The target is a bacterial reactive intermediate/imine deaminase: MARPGSSGLARVILFLSGQIGNVPGTRQLADTGIAGQTRQALDNITAVLTSAGSSLDRAVKCTVFLADIKDYAAMNIVYATYFPKDPPARSMVAGSGLALGARVEIECLAVAGS

The starting binder is a nanobody: QVQLVESGGGLVQPGGSLRLSCAASGFTISRRVMSWVRQAPGEGFEWVSSIYPDGSVYDGDSAKGRFTTSRDDAKNTLYLQMSNLQPEDTGVYYCATSDDEDGGDGGVSWGQGTQVTVSS

Modelled complex:
């Protein structure tokens, strides 16, 4: 697709920074629990994508970082509600810690443009 | 091929008990993480509990001390025994399993749910 003369739209890939479940505009986690943090992280991603002219259903790859692998089942239940159809490709890694003591961090790539 | 069918919901008074069942077919429940999830009216989904293949059970905050998750491997059935039910426990209760336990694309198979209503 071409952009000159406003006759077409270019398709681009957005590379988002990883998002944790902080309250937007603050350094405070929205919830102490994994389910609430997962919800907020995905809401934060949605807000970033929307502001960039995209949406969660245009995500093509996400990576999930867990502080503890035992949180996987609870995280995944919430995560799945955000991708009811055609979920993006996903990698998942469990480690020893995340920013602000978060239990989850999610990083997505998405398509923007028409 | 994966099917999950919940049953055992109903109307109870505060302090009452219910036992939910989830009959599974198309896979062996002892080989997957099985979860109970609920959704109150107007709310998002709340994780209730999970049971892992090795039999370990992990409970969400709302379930600790009141709900017991178990399974019968011979019947391929997951159970949730709920006691001391309160109005805030009202909602639709689902059993669920990840399509890929090791992290795949995050797909989840859900049952249709069974309604639990706690009111006087």
């Amino acid at each position: 697709m071409a952009r000159p003369g406003s006759s077409g739209l270019a398709r681009v890939i957005l590379f988002l920074s990883g998002q944790i479940g902080n309250v937007p505009g603050t350094r405070q986690l929205a919830d102490t629990g994994i389910a609430g943090q997962t919800r907020q992280a995905l809401d934060n991603i949605t807000a970033v994508l929307t502001s960039a002219g995209s949406s969660l259903d245009r995500a093509v790859k996400c990576t999930v970082f867990l502080a503890d692998i035992k949180d996987y089942a609870a995280m995944n239940i919430v995560y799945a509600t955000y991708f009811p159809k055609d979920p993006p490709a996903r990698s998942m890694v469990a480690g020893s810690g995340l920013a602000l003591g978060a239990r989850v961090e999610i990083e997505c790539l998405a398509v923007a443009g028409s | 091929q994966v099917q999950l069918v919940e049953s055992g919901g109903g109307l109870v008074q505060p302090g009452g008990s219910l036992r939910l069942s989830c009959a599974a077919s198309g896979f062996t429940i002892s080989r997957r993480v099985m979860s109970w999830v609920r959704q109150a009216p107007g709310e998002g989904f709340e994780w209730v509990s999970s049971i892992y293949p090795d039999g370990s059970v992990y409970d969400g905050d709302s379930a600790k001390g009141r709900f017991t998750t178990s399974r019968d491997d011979a019947k391929n059935t997951l159970y949730l025994q709920m006691s001391n039910l309160q109005p805030e426990d009202t909602g639709v209760y689902y059993c669920a399993t990840s399509d890929d336990e090791d992290g795949g694309d995050g797909g989840v198979s859900w049952g249709q749910g069974t309604q639990v209503t706690v009111s006087s």

The site centers on a target helix spanning Y72 to T81, with loop residue P87 and strand residue R90 nearby. Binder residues S35, V37 and W110 gather around target I77, while the binder's CDR3 loop hydrogen-bonds to target Y72, N76 and R90. Numbering is sequential along each chain and follows no antibody scheme.

All structures and binding changes here are computed predictions, not observations. Each design is made from the best one so far, called the parent.

If the binder carries G103→D and V108→I, does its binding get stronger? In CDR3, G103 grazes target Y72 and R90, and V108 rests against target A80.

Prediction: No, it weakens, and no reliable binding pose emerges. Isoleucine may crowd the helix, or aspartate may restrict a loop that glycine leaves flexible.

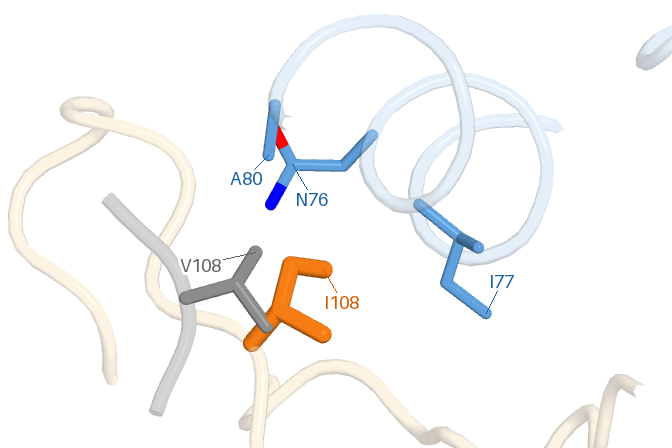
V108→I is shown near target N76, I77 and A80, with the old side chain gray, the new one orange and target residues blue. Throughout, dashed lines are the polar contacts of just the one model drawn; a bond that most other predictions lack is treated as absent in the text.

Binder Y52, in CDR2, brushes target K70 and A73. In CDR3, D100 makes a backbone hydrogen bond to target Y72, and D105 lies against target P87. Is it true that Y52→I, D100→R and D105→Y would impair recognition?

Prediction: True, recognition is impaired. The binder cannot be placed with confidence, perhaps because two bulky replacements, one reversing a charge, disturb CDR3.

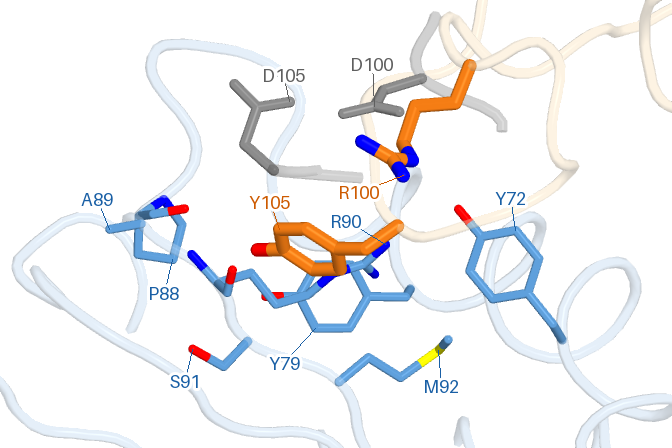
D105→Y and D100→R are overlaid on the parent's pose, near target Y72, Y79 and P88 through M92.

In which direction do S98→E, G104→D and G106→D push binding? In CDR3, S98 hydrogen-bonds to target N76, G104 bonds through its backbone to target R90, and G106 skims target N76, A80 and R90.

Prediction: Downward, with no dependable pose. Glutamate may be too long to reproduce serine's bond, and three more negative charges may strain an already acidic loop.

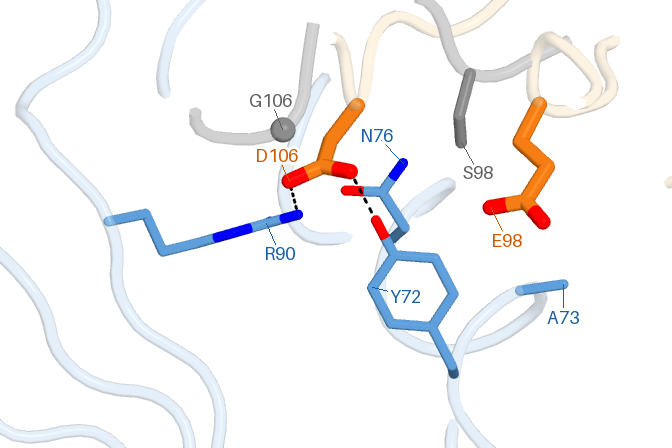
S98→E and G106→D appear with target Y72, A73, N76 and R90.

In what direction, if any, would G103→Q and V108→Y move binding? Binder G103 lightly touches target Y72 and R90, while binder V108 sits on target A80.

Prediction: Downward. The binding geometry becomes uncertain. Both positions again grow larger, which suggests limited room at one or both.

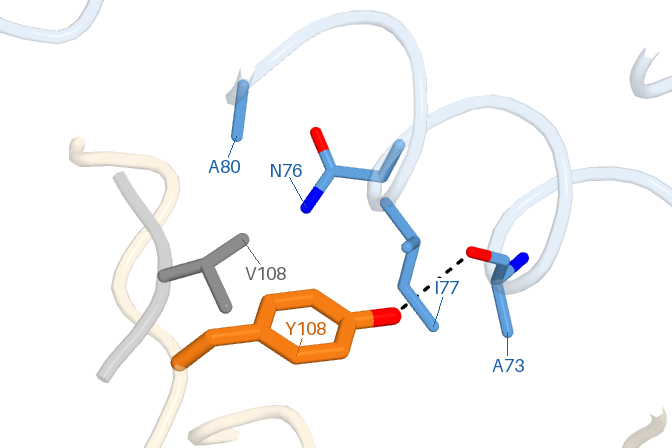
V108→Y is shown beside target A73, N76, I77 and A80.

Does a design with A96→Y and D105→E gain or lose affinity compared with the parent? A96, at the base of CDR3, just reaches target I77, and binder D105 contacts target P87.

Prediction: It loses affinity and has no convincing pose. A tyrosine ring may not fit beside the helix, although its effect cannot be separated from that of the longer acid.

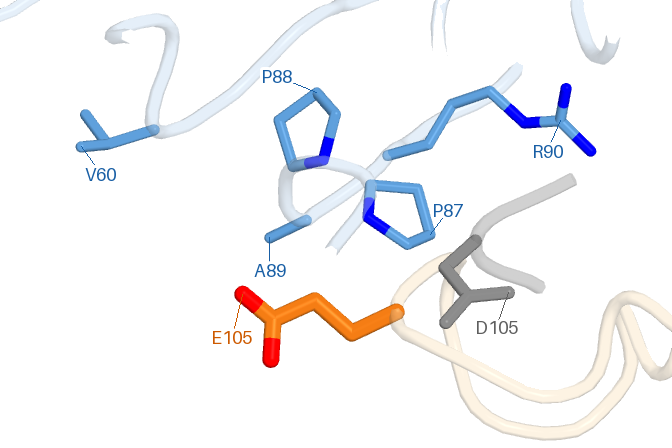
D105→E appears with target V60 and P87 through R90.

Binder S35, in CDR1, meets target I77, and Y58, in CDR2, leans on target K70. If the binder carries S35→R and Y58→V, does binding strengthen?

Prediction: No, it weakens instead, leaving the interface unresolved. Arginine puts a long, charged side chain beside a hydrophobic isoleucine, and valine gives up tyrosine's broad surface; either could be costly.

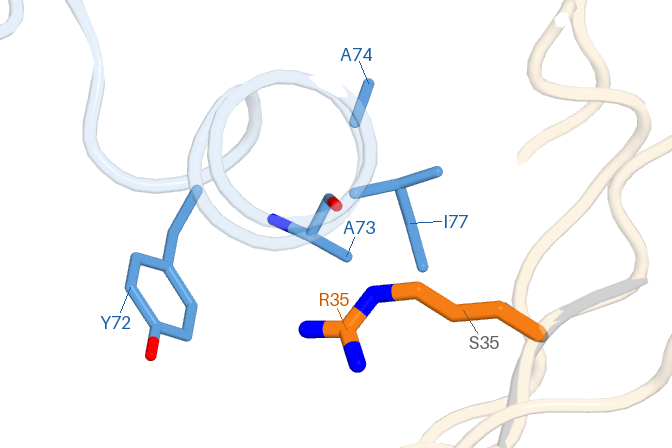
S35→R is laid onto the parent's pose beside target Y72, A73, A74 and I77.

Y52→I, G103→Y and V108→S would impair recognition: true or not? Binder Y52 grazes target K70 and A73, binder G103 grazes target Y72 and R90, and binder V108 covers target A80.

Prediction: True, recognition suffers, and no clear pose is found. Serine offers less hydrophobic surface than valine, but the other two mutations could equally be responsible.

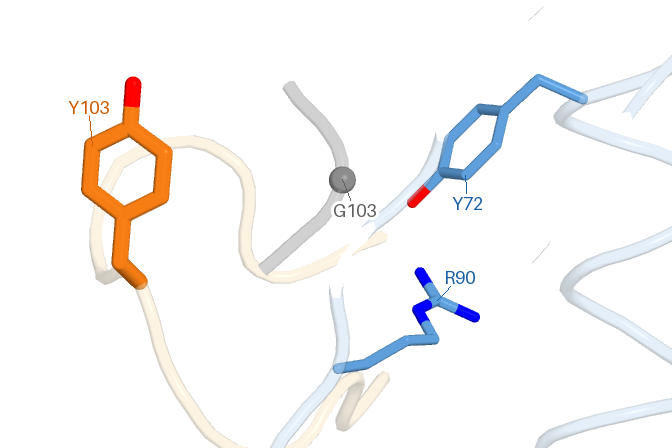
G103→Y is superimposed on the parent's pose near target Y72 and R90.

In which direction do the CDR3 mutations D102→N, G104→T and D105→G push binding? D102 has no lasting target contact, G104 makes its backbone bond to target R90, and D105 rests on target P87.

Prediction: Downward, without a trustworthy pose. Branched threonine may alter the backbone facing R90, while glycine removes the side chain next to P87.

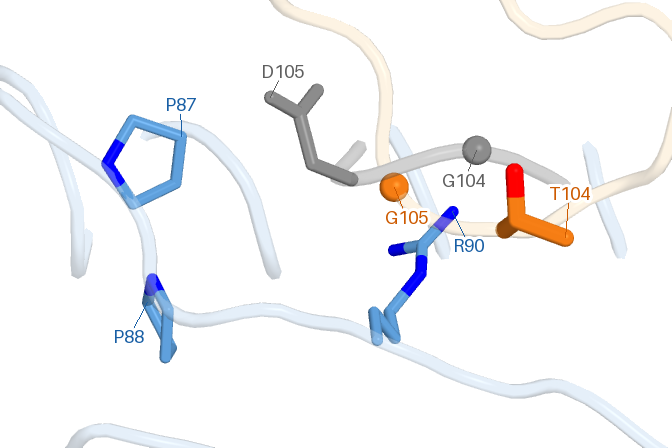
D105→G and G104→T are shown with target P87, P88 and R90.

Does the design with S35→L and E101→L gain or lose affinity? Binder S35 adjoins target I77, and E101, in CDR3, only brushes target Y72.

Prediction: It loses affinity, and its placement is uncertain. Leucine suits isoleucine chemically, so this loss and the one involving arginine may reflect a size limit at binder position 35. Neither design isolates that position.

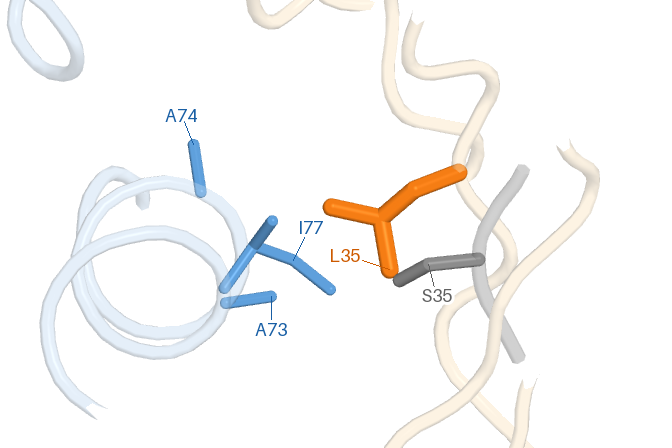
S35→L appears beside target A73, A74 and I77.

If the binder carries G104→D, D105→A and G106→S, does binding get stronger? In the parent, G104 has a backbone bond to target R90, D105 contacts target P87, and G106 skims target N76, A80 and R90.

Prediction: No, it stays about the same, and the starting design remains the parent. The pose shifts: D104 makes a backbone bond to target Y72, A105 grazes target N76 and R90, and S106 has no stable contact. Binder S98 and V108 gain packing against target A73 and N76, respectively, which may offset the lost contacts.

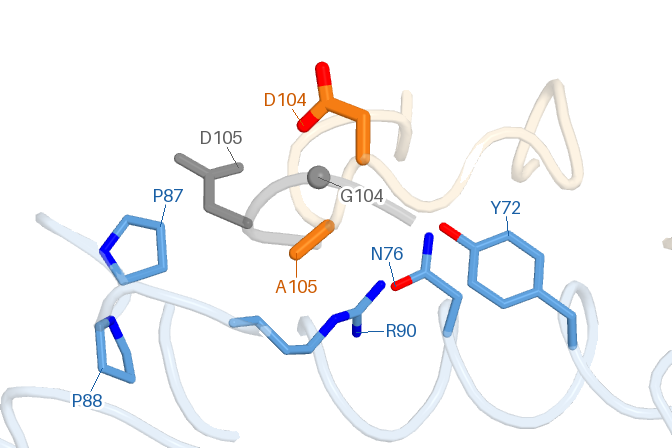
D105→A and G104→D are shown with target Y72, N76, P87, P88 and R90.

Is it true that G104→V, G107→S and V108→E would impair recognition? In CDR3, G104 bonds to target R90, G107 lightly meets target N76, and V108 lies against target A80.

Prediction: True, recognition is impaired, with no well-defined pose. A carboxylate is a poor partner for alanine's methyl group, and replacing two glycines may also stiffen the loop.

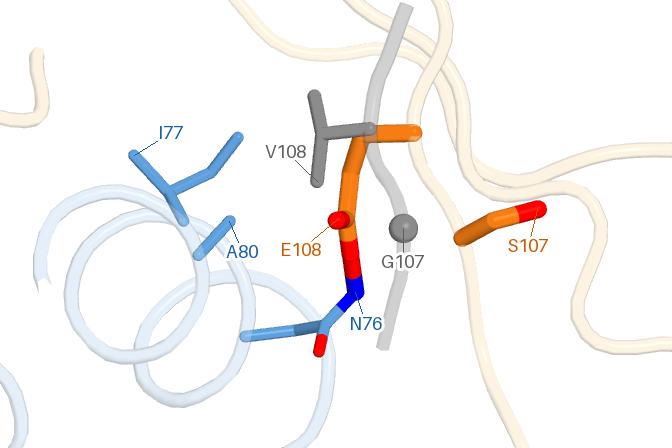
V108→E and G107→S appear near target N76, I77 and A80.

In which direction do S50→D and G103→S push binding? S50, in CDR2, just touches target A73, and binder G103 has glancing contact with target Y72 and R90.

Prediction: Upward, and this design becomes the parent. D50 only brushes target A35 and A74, and S103 holds no steady contact, but the pose shifts. Binder V33, W47 and S98 gain packing against target A74, V78 and A73, respectively, while binder D105 leaves target P87. The benefit plausibly comes from a closer seat on the helix, though neither mutation can be credited alone.

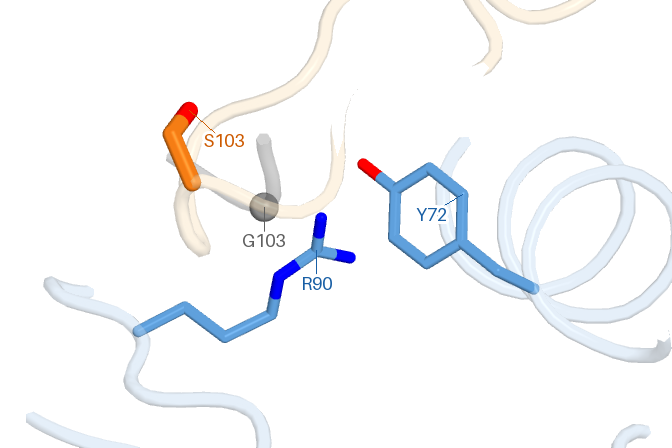
G103→S is shown with target Y72 and R90.

In what direction, if any, would S98→D, D102→N and S103→G move binding? Binder S98 now nestles against target A73 and I77 and hydrogen-bonds to N76. Binder D102 grazes target I69 and Y72, and S103 has no regular partner.

Prediction: Downward. D98 keeps the A73 contact and the N76 bond but loses I77, while N102 and G103 make no lasting contact. Placing a charge against the helix may be costly, or the loop may miss its serine at 103.

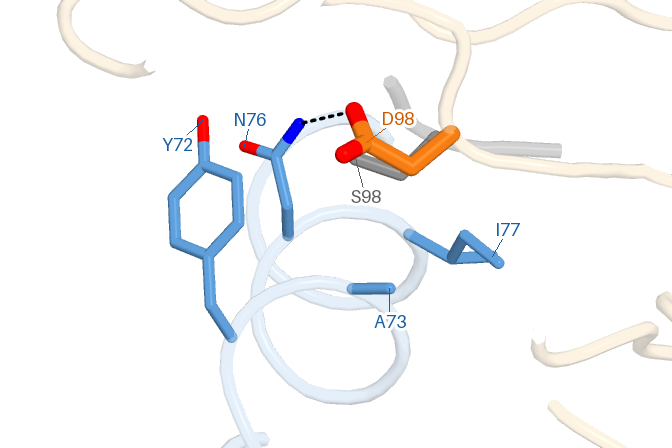
S98→D appears beside target Y72, A73, N76 and I77.

Does a design with A96→V, S98→L and E101→L gain or lose affinity against the parent? Binder A96 and E101 lightly touch target I77 and Y72, respectively, and binder S98 contacts target A73 and I77 while bonding to N76.

Prediction: It loses a great deal of affinity, and no credible pose remains. Leucine at 98 adds bulk and cannot make serine's side-chain hydrogen bond, a likely contributor among the three mutations.

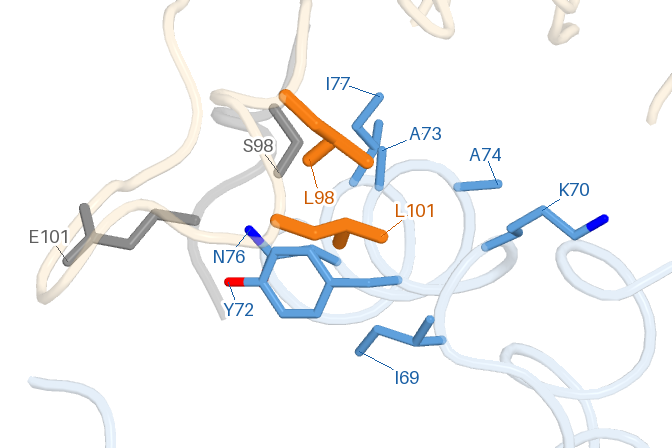
S98→L and E101→L are overlaid on the parent's pose near target I69, Y72, A73, N76 and I77.

If the binder carries S98→K and G106→T, does binding get stronger? Binder S98 sits among target A73, N76 and I77, and binder G106 now makes backbone hydrogen bonds to target Y72 and N76.

Prediction: No, it weakens sharply, and the binder has no reliable placement. Both mutations enlarge residues that bond to N76, suggesting that this part of the interface has little space to spare.

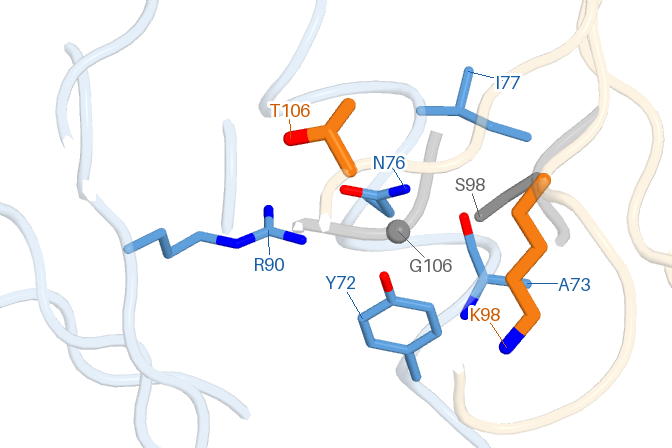
S98→K and G106→T are laid onto the parent's pose with target Y72, A73, N76, I77 and R90.

A96→M, D102→G and G104→D would impair recognition: true or not? Binder A96 grazes target I77, binder D102 grazes target I69 and Y72, and binder G104 bonds through its backbone to target R90.

Prediction: Not true; recognition improves, and all three mutations carry forward. M96 lies against target I77 and T81, and G102 brushes target I69, Y72 and M92. D104 keeps the R90 bond, contacts target S91 and hydrogen-bonds to the backbone of target M92. Binder G107 gains a backbone bond to target N76, while binder V108 loses target I77. Flexible methionine may fill space by the helix while aspartate secures the loop, but their shares are unknown.

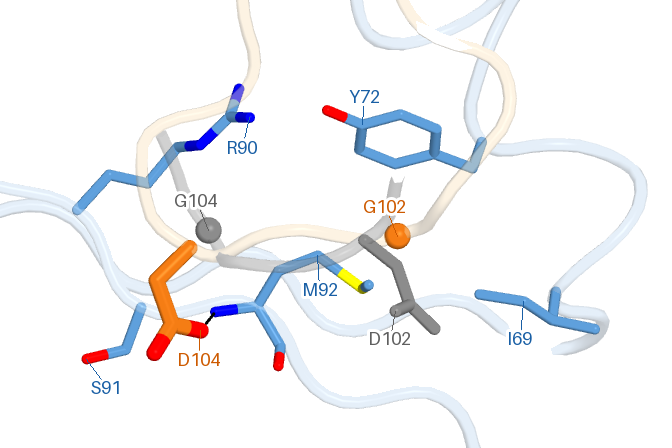
G104→D and D102→G are shown with target I69, Y72, R90, S91 and M92.

In which direction do I29→L and D105→E push binding? I29, in CDR1, has no consistent target contact, and binder D105 now only skims target R90.

Prediction: Upward, making this the parent. L29 still has no steady contact, while E105 settles against R90, perhaps because the longer acid reaches the positive arginine more easily. Binder D100 and the S103 backbone gain hydrogen bonds to target Y72, and the binder's G106 backbone gains one to target N76. Binder S98 loses its packing against target I77. The earlier loss with D105→E may therefore reflect A96→Y or the different parent.

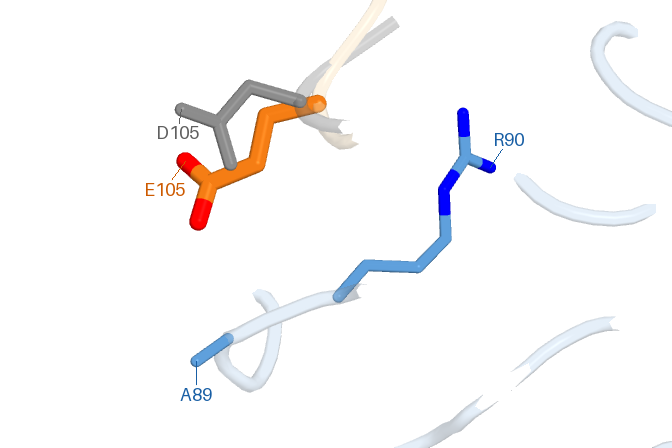
D105→E appears beside target A89 and R90.

In what direction, if any, would Y52→E, M96→A and G106→S move binding? Binder Y52 brushes target I34 and A74, binder M96 rests on target I77 and T81, and binder G106 makes backbone bonds to target Y72 and N76.

Prediction: Upward, and the mutations are kept. E52 retains the same light contacts, A96 only grazes I77, and S106 has no steady partner. Binder D100 loses its bond to target Y72, and binder D104 loses target S91 and M92. In exchange, binder W47 and Y58 meet target G36 and G33, respectively, and binder D61 forms a salt bridge with target R39. The mutated residues' own contacts do not explain the gain, which may come from this added patch.

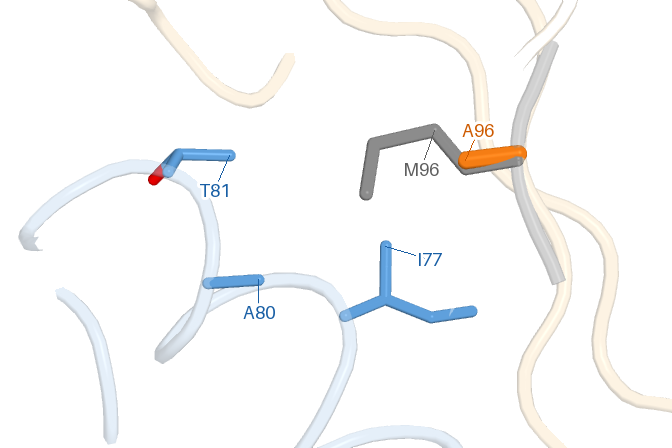
M96→A is shown with target I77, A80 and T81.

This last design is the best overall, predicted to bind far better than the start: QVQLVESGGGLVQPGGSLRLSCAASGFTLSRRVMSWVRQAPGEGFEWVSDIEPDGSVYDGDSAKGRFTTSRDDAKNTLYLQMSNLQPEDTGVYYCATSDDEGSDESGVSWGQGTQVTVSS

It carries I29→L, S50→D, Y52→E, D102→G, G103→S, G104→D, D105→E and G106→S, and its interface is modelled with confidence.

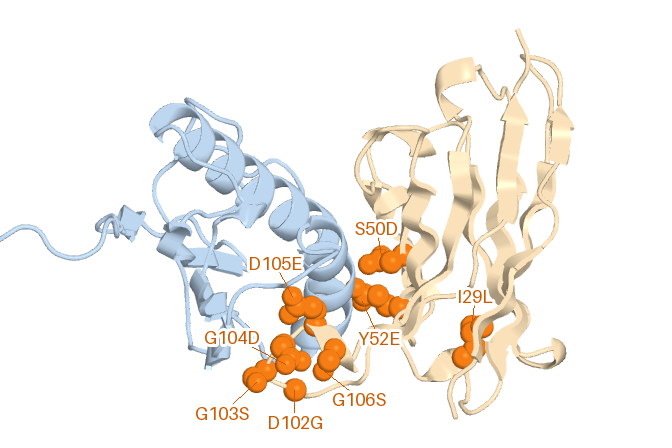
The final complex shows the target in pale blue and the binder in pale orange, with side chains that differ from the start as orange spheres.

What, then, does this target want from a binder? The predictions favor a close, largely hydrophobic cover for its helix. Binder V33 and a small S35 meet target I77, framework V37 and F45 meet target T81, and binder V108 meets target N76 and A80. Alongside, the binder's aromatic W47 spans target A35, G36 and V78, its Y58 rests on target G33, and its acidic D61 pairs with target R39.

In CDR3, they favor a small, neutral hydrogen-bonding residue at 98, where serine fits against target A73 and I77 and bonds to N76. The binder's small G102 and S103 offer backbone bonds to target Y72 and R90, respectively, and its longer E105 ends up against target Y79, A80 and P87.

They disfavor bulk at binder position 35, bulk or charge at 98, and the replacements tried for V108. Each of those mutations comes with others, so these cautions are inferences. Context matters too, since G104→D appears in designs predicted to be worse, unchanged and better.